A tyrosine flanked by glutamates sits on a helix of our target, a PhnB-like domain-containing protein. What should a nanobody offer such a surface?

The target sequence: MKVRPYLTFNGQCQEAIDLYSNAFRTKASLIMRFSDLPENPKMVIPDSQKDWILQATIPFGDDYMRLSDCGGDHPLNEVPTERIAINVECSVEEVEYAFAVLSEEGEVGISLQETFFSPCHGVVFDKFGVMWNFVAQ

The starting nanobody: EVQLVESGGGVVQPGGSLRLSCAASGSISSNDLVAWYRQAPGKQRELVALITRYDRTDSADSVKGRFTISRVNAKDTVYLQMNSLRPEDTALYYCYMIKTGDSRGSKYWGQGTLVTVSS

Predicted complex (target, then binder):
């Protein structure tokens, strides 16, 4: 069994892909848009959503996460939560770079600092309200 | 509270060099994250280079090998040495800081200094 993050957005998924690709110095793959679906008379894609992301994958070495836009007329509930954080375990250098990028339009929860469990730990909420917990190894 | 003041921007020809300075009104700790960002007209602001604990540095791929960030804590100043400048480096350059030891974290921005690379 494997458990991985899956992020959903209200038409901002491409912007999130760009942000996370920059923060983690990686490149999204397997990008499908709603317009890539075969035409289906039983499921009409609104013109405003044709370029929205049906699904994309962002690799992190041997790991990955996926993202999409929530299609249709029902936008996501965007109430912030601190109950879930994406936990990132990587080098100090990778933490420092990603933290700087994500904090630019985000909010710092815990500034980067040494702890008893990590040489570099920090918490940031990005511009979409996604909570990131960094623990350098 | 910290205030950041950038200087050293100007007009330079392609292949030229500039050195930007960011002076802080408070002490810069060796544990603080200090970075340079830039924003070209009509573009999103992007990270250029950062300096953190023990003067550890990193830079964006677009400027790697051309730009060098450094810090002089005795002067509460961070520098960005920009070499081999290109027209695409034309932007407003901002100093950015995250203070260490604040559990809520405080981030600070300078007002920016303009760099124009044109023939």
């Amino acid at each position: 069994m494997k458990v991985r993050p899956y992020l959903t957005f209200n038409g901002q998924c491409q912007e999130a892909i760009d942000l996370y690709s920059n923060a983690f110095r990686t490149k999204a793959s397997l990008i499908m848009r709603f317009s890539d679906l075969p035409e289906n008379p039983k499921m009409v894609i609104p013109d405003s959503q044709k370029d929205w992301i049906l699904q994309a994958t962002i690799p992190f070495g041997d790991d990955y996460m996926r993202l999409s836009d929530c299609g249709g007329d029902h936008p996501l509930n965007e109430v912030p939560t601190e109950r879930i954080a994406i936990n990132v375990e990587c080098s100090v250098e990778e933490v420092e770079y990603a933290f700087a990028v994500l904090s630019e339009e985000g909010e710092v929860g815990i500034s980067l600092q040494e702890t008893f469990f990590s040489p570099c730990h920090g918490v940031v909420f990005d511009k979409f309200g996604v909570m990131w917990n960094f623990v350098a190894q | 509270e910290v205030q950041l003041v950038e200087s050293g921007g100007g007009v330079v020809q392609p292949g030229g060099s500039l050195r930007l300075s960011c002076a802080a009104s408070g002490s810069i700790s060796s544990n603080d994250l200090v970075a340079w960002y830039r924003q070209a007209p009509g573009k999103q602001r992007e990270l250029v280079a950062l300096i953190t604990r023990y003067d550890r540095t990193d830079s964006a791929d677009s400027v790697k090998g051309r730009f060098t960030i450094s810090r002089v804590n005795a002067k509460d100043t961070v520098y960005l040495q920009m070499n081999s400048l290109r027209p695409e480096d034309t932007a407003l350059y901002y100093c950015y800081m995250i203070k260490t030891g604040d559990s809520r974290g405080s981030k600070y921005w300078g007002q920016g200094t303009l760099v124009t690379v044109s023939s």

Nothing here is assayed; every structure and every effect on binding is a prediction. Numbering runs sequentially along each chain, with no antibody scheme. All mutations are in the binder, and the starting design, which has no reliable placement on the target, is our first lead.

Does K99→R, in CDR3, damage binding? It doesn't; predicted binding improves. The complex becomes well defined, with a backbone hydrogen bond between R99 and target S111. Both side chains are positive, and this bond alone does not explain why arginine does better. The mutant becomes the current lead.

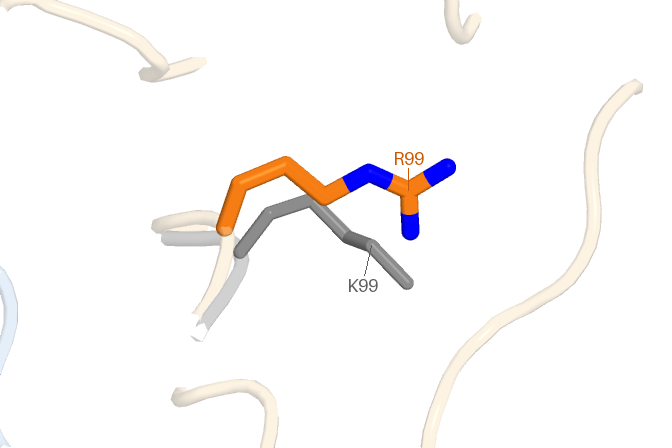
K99→R, with no target residue near enough to draw; close-ups show the old side chain in gray, the new in orange and target residues in blue. Here and below, any dashes link polar atoms that lie close in one sampled model; the discussion ignores those that don't recur across predictions.

How does the I98→W mutant bind compared with the current lead? Far more weakly, by prediction. In CDR3, I98 rests against target F99 and V108, whereas the tryptophan mutant cannot be placed reliably. That hydrophobic patch probably lacks room for an indole, and we keep isoleucine.

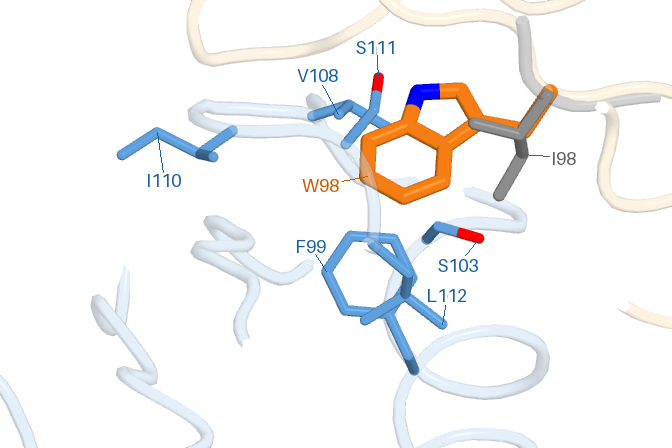
I98→W laid onto the earlier design's pose, among target residues including F99, S103 and V108.

Is D58→M, in CDR2, enhancing, neutral or detrimental? Strongly detrimental to computed affinity. D58 forms a salt bridge with target R25 and lies against target Y97; with methionine, no dependable binding mode emerges. A long, nonpolar side chain presumably cannot replace that polar interaction.

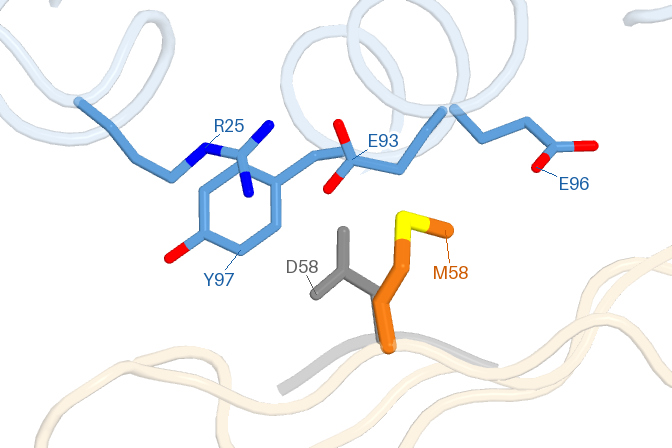
D58→M beside target R25, E93, E96 and Y97.

What's the predicted effect of D58→N on binding? Positive, and by a wide margin. Asparagine gives up the salt bridge to target R25 but stays against Y97, and now touches and hydrogen bonds to target E93. The amide can donate a hydrogen bond where aspartate would repel the glutamate, which may explain the gain. Although binder R99 loses its bond to target S111, the current lead is now K99→R + D58→N.

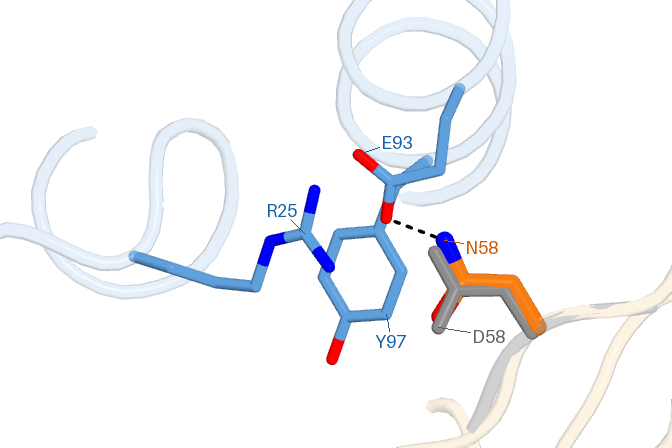
D58→N beside target R25, E93 and Y97.

Should we consider T100→N a downgrade from the current lead? No, it is modelled as a lateral move. In CDR3, T100 only grazes target S111 and L112. Asparagine hydrogen bonds to S111, and binder N58 gains a bond to target R25. Perhaps these bonds merely replace ones made with water. Threonine stays.

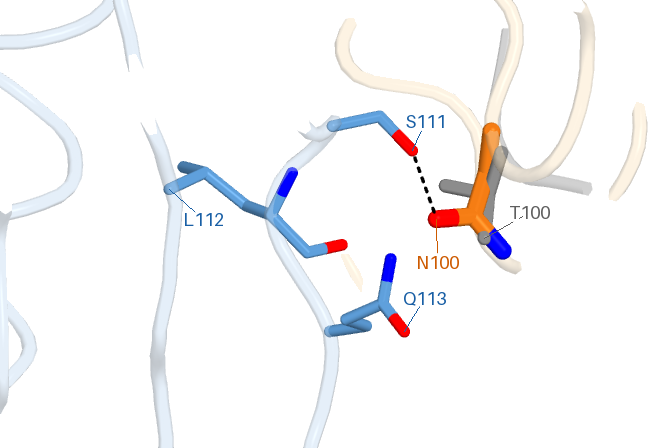
T100→N near target S111, L112 and Q113.

Would you call N58→F a gain or a loss? Seemingly a loss, and a heavy one in the prediction. Phenylalanine still meets target E93 and Y97 but cannot hydrogen bond to E93. Packing also shifts elsewhere: binder L33 gains target E96 and L112, binder L50 trades target E96 for A100, and binder L47 and R56 lose target V101 and V92, respectively. The ring may be nudging the whole interface out of register.

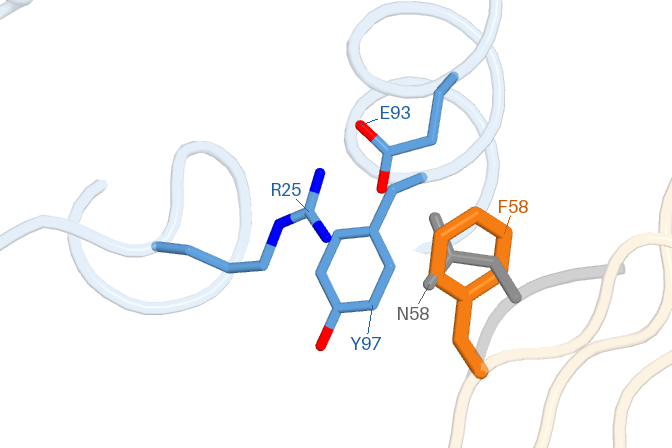
N58→F with target R25, E93 and Y97.

Does Y96→V harm binding? It does; predicted binding suffers badly. The CDR3 tyrosine hydrogen bonds to target S103, and with valine the nanobody's position becomes uncertain. Valine has neither the reach nor the hydroxyl, and either could matter.

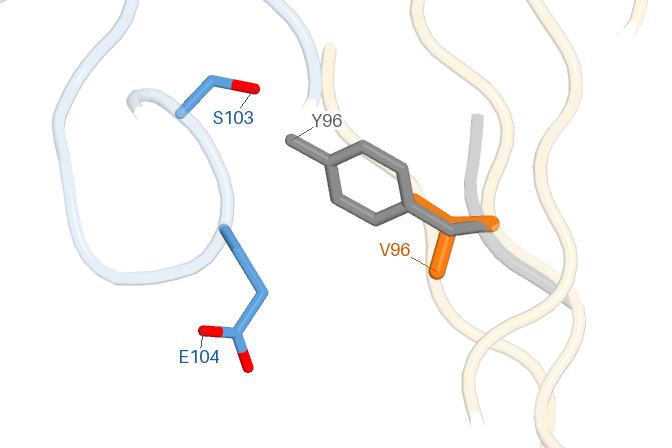
Y96→V near target S103 and E104.

How does N58→W + S59→M compare with the current lead? It is expected to bind far more weakly. In the lead, N58 bonds to target E93, and its CDR2 neighbour S59 just brushes target Y97; the double mutant has no convincing docked arrangement. Trouble from tryptophan would fit the phenylalanine result, but we cannot separate the two mutations.

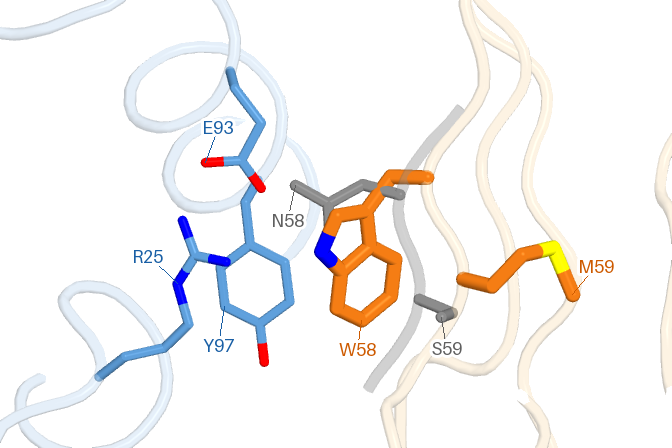
N58→W + S59→M beside target R25, E93 and Y97.

How would you classify Y96→H: enhancing, neutral or detrimental? Detrimental, with a large drop in computed affinity. The hydrogen bond to target S103 dwindles to a faint touch. Histidine is aromatic and polar too, but probably too short to stand in for tyrosine.

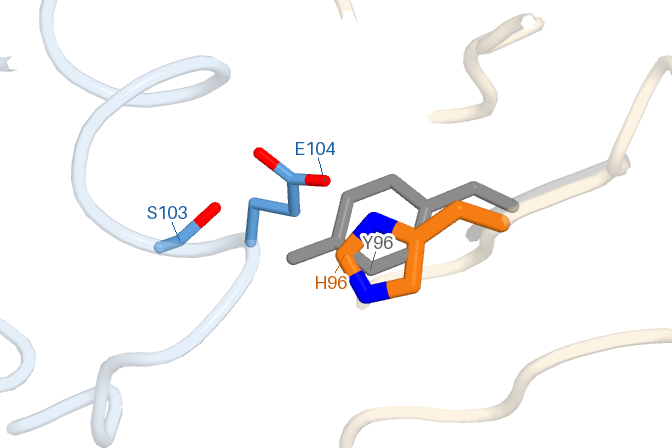
Y96→H near target S103 and E104.

What is Y96→I predicted to mean for binding? Negative, severely so. Isoleucine cannot supply tyrosine's hydrogen bond to target S103, and the complex is no longer well defined. Hydrophobic bulk alone appears insufficient, so Y96 stays.

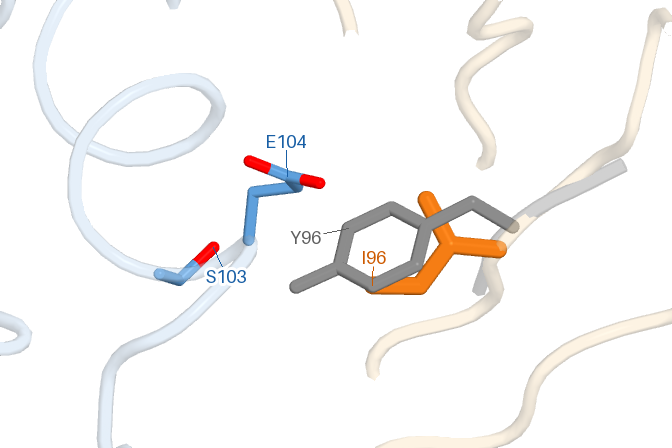
Y96→I with target S103 and E104.

Should the R56→K mutant count as a downgrade? Yes, a steep predicted downgrade. R56, in CDR2, lies against target V92 and forms a salt bridge with target E96. Lysine keeps the charge, yet the mutant finds no trustworthy placement. Arginine's longer reach and flat, multiply bonding guanidinium group may be what this spot needs.

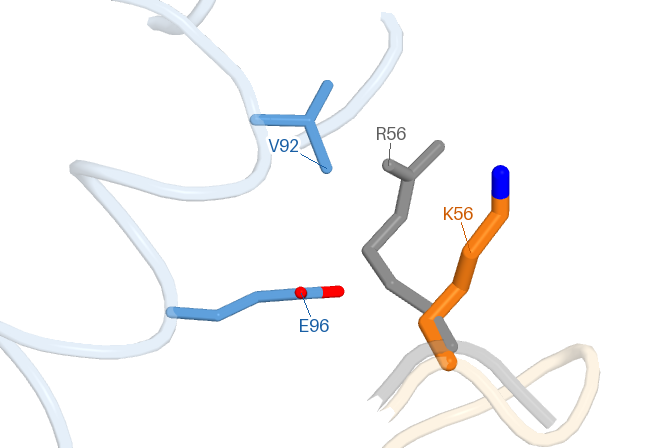
R56→K beside target V92 and E96.

In your view, is N58→I a gain or a loss? By the computation, a large loss. Isoleucine keeps contact with target E93 and Y97 but forfeits the hydrogen bond. Elsewhere, binder R53 loses its salt bridge to target E114, and binder R56 leaves target V92. Some changes look helpful: binder L50 reaches target A100, binder R99 regains target S111, and binder K64 moves away from the like-charged target R25. Apparently they do not compensate.

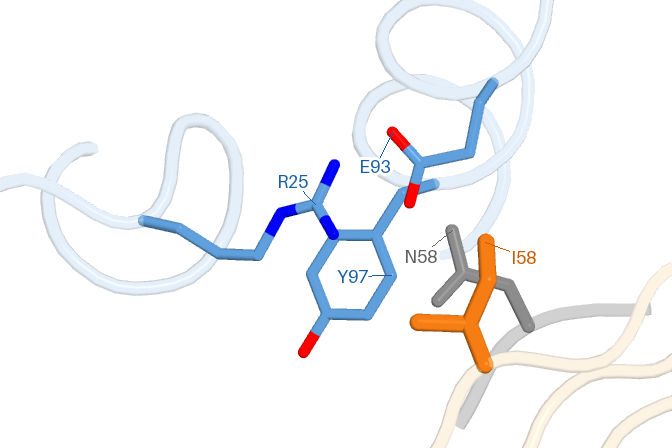
N58→I beside target R25, E93 and Y97.

Does T52→A + T100→N damage binding? It doesn't; modelled binding improves. In CDR2, alanine loses threonine's hydrogen bond to target E96 but still sits against it, while N100 only skims target S111, L112 and Q113. Binder N58 leaves target E93 to hydrogen bond with R25, and binder S59 gains a backbone bond to that same arginine.

Since T100→N alone changes little, T52→A seems to matter, by itself or in combination; a smaller side chain may let CDR2 settle toward R25. Notice also that the E93 bond proves dispensable, so it cannot be the whole case for N58. Both mutations join the current lead.

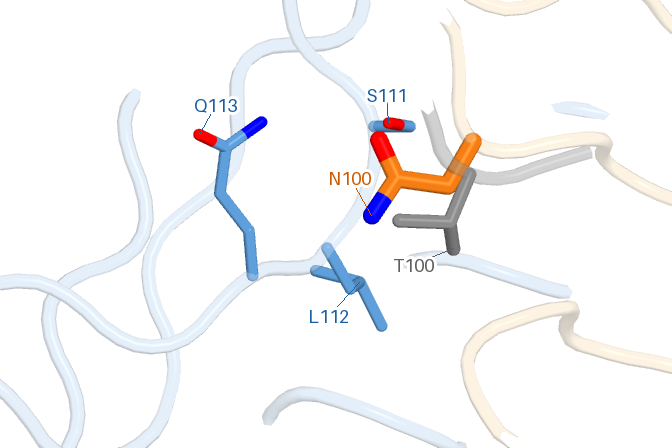
T100→N, one mutation of the pair, near target S111, L112 and Q113.

How does the V34→M mutant bind relative to the current lead? About as well, according to the prediction. Neither side chain at this CDR1 position makes lasting contact with the target, which is consistent with so little change. Valine stays.

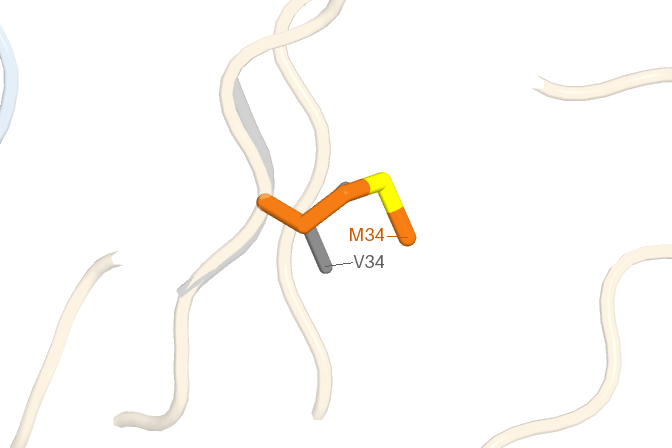
V34→M, with no target residue close enough to draw.

Is V34→M + R53→L enhancing, neutral or detrimental? Detrimental to predicted affinity. R53, in CDR2, rests on target E114 and forms a salt bridge with it, whereas leucine hardly reaches target E96 and E114. Binder N58 returns to target E93, and both it and binder S59 lose their bonds to target R25. Because V34→M alone is neutral, losing the arginine is the likely cause. Neither mutation is kept.

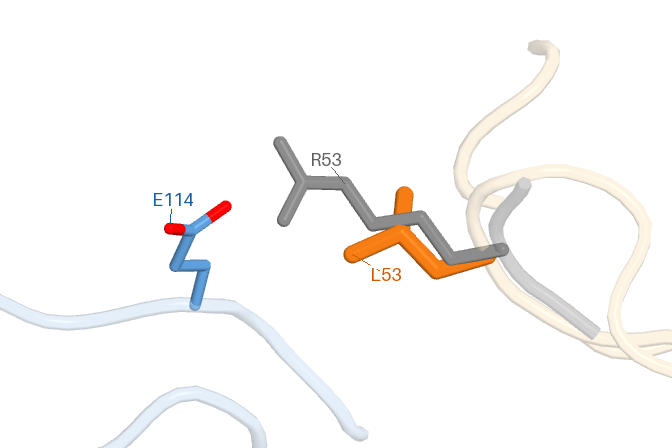
R53→L beside target E114.

The best design overall is therefore T52→A + D58→N + K99→R + T100→N. It is predicted to bind far better than the start, through a confidently modelled interface.

Its sequence: EVQLVESGGGVVQPGGSLRLSCAASGSISSNDLVAWYRQAPGKQRELVALIARYDRTNSADSVKGRFTISRVNAKDTVYLQMNSLRPEDTALYYCYMIRNGDSRGSKYWGQGTLVTVSS

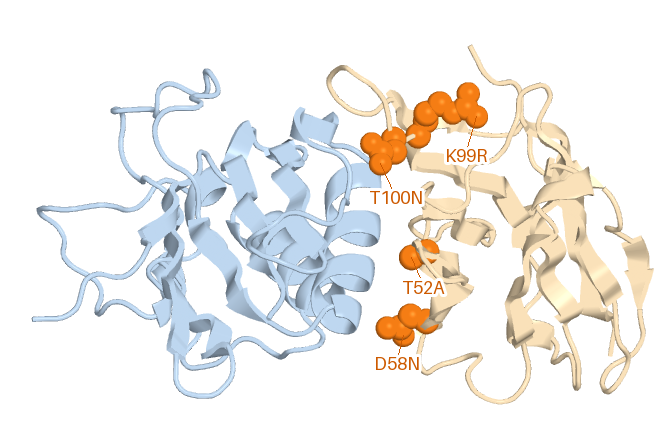
The whole final complex, with the target pale blue, the binder pale orange and side chains that differ from the start as orange spheres.

So what does this target want from a binder? In CDR2, the predictions favor arginines at 53 and 56, facing target E114 and E96. At 58 they favor asparagine, a compact, neutral hydrogen bonder that lies against target Y97 between R25 and E93. They also favor a small alanine at 52, at least alongside binder N100.

In CDR3, they favor tyrosine at 96 to reach target S103, isoleucine at 98 against target F99 and V108, and arginine over lysine at 99. The framework contributes too, though no mutant tests it: binder Y37, R45 and W109 gather around target E104, and binder L47 covers target Y97 and V101.

The predictions argue against hydrophobic side chains at binder position 58, shorter ones at 96, tryptophan at 98, leucine at 53 and even lysine at 56. Nor do they reward every added hydrogen bond, so judge each mutation by what happens across the whole interface.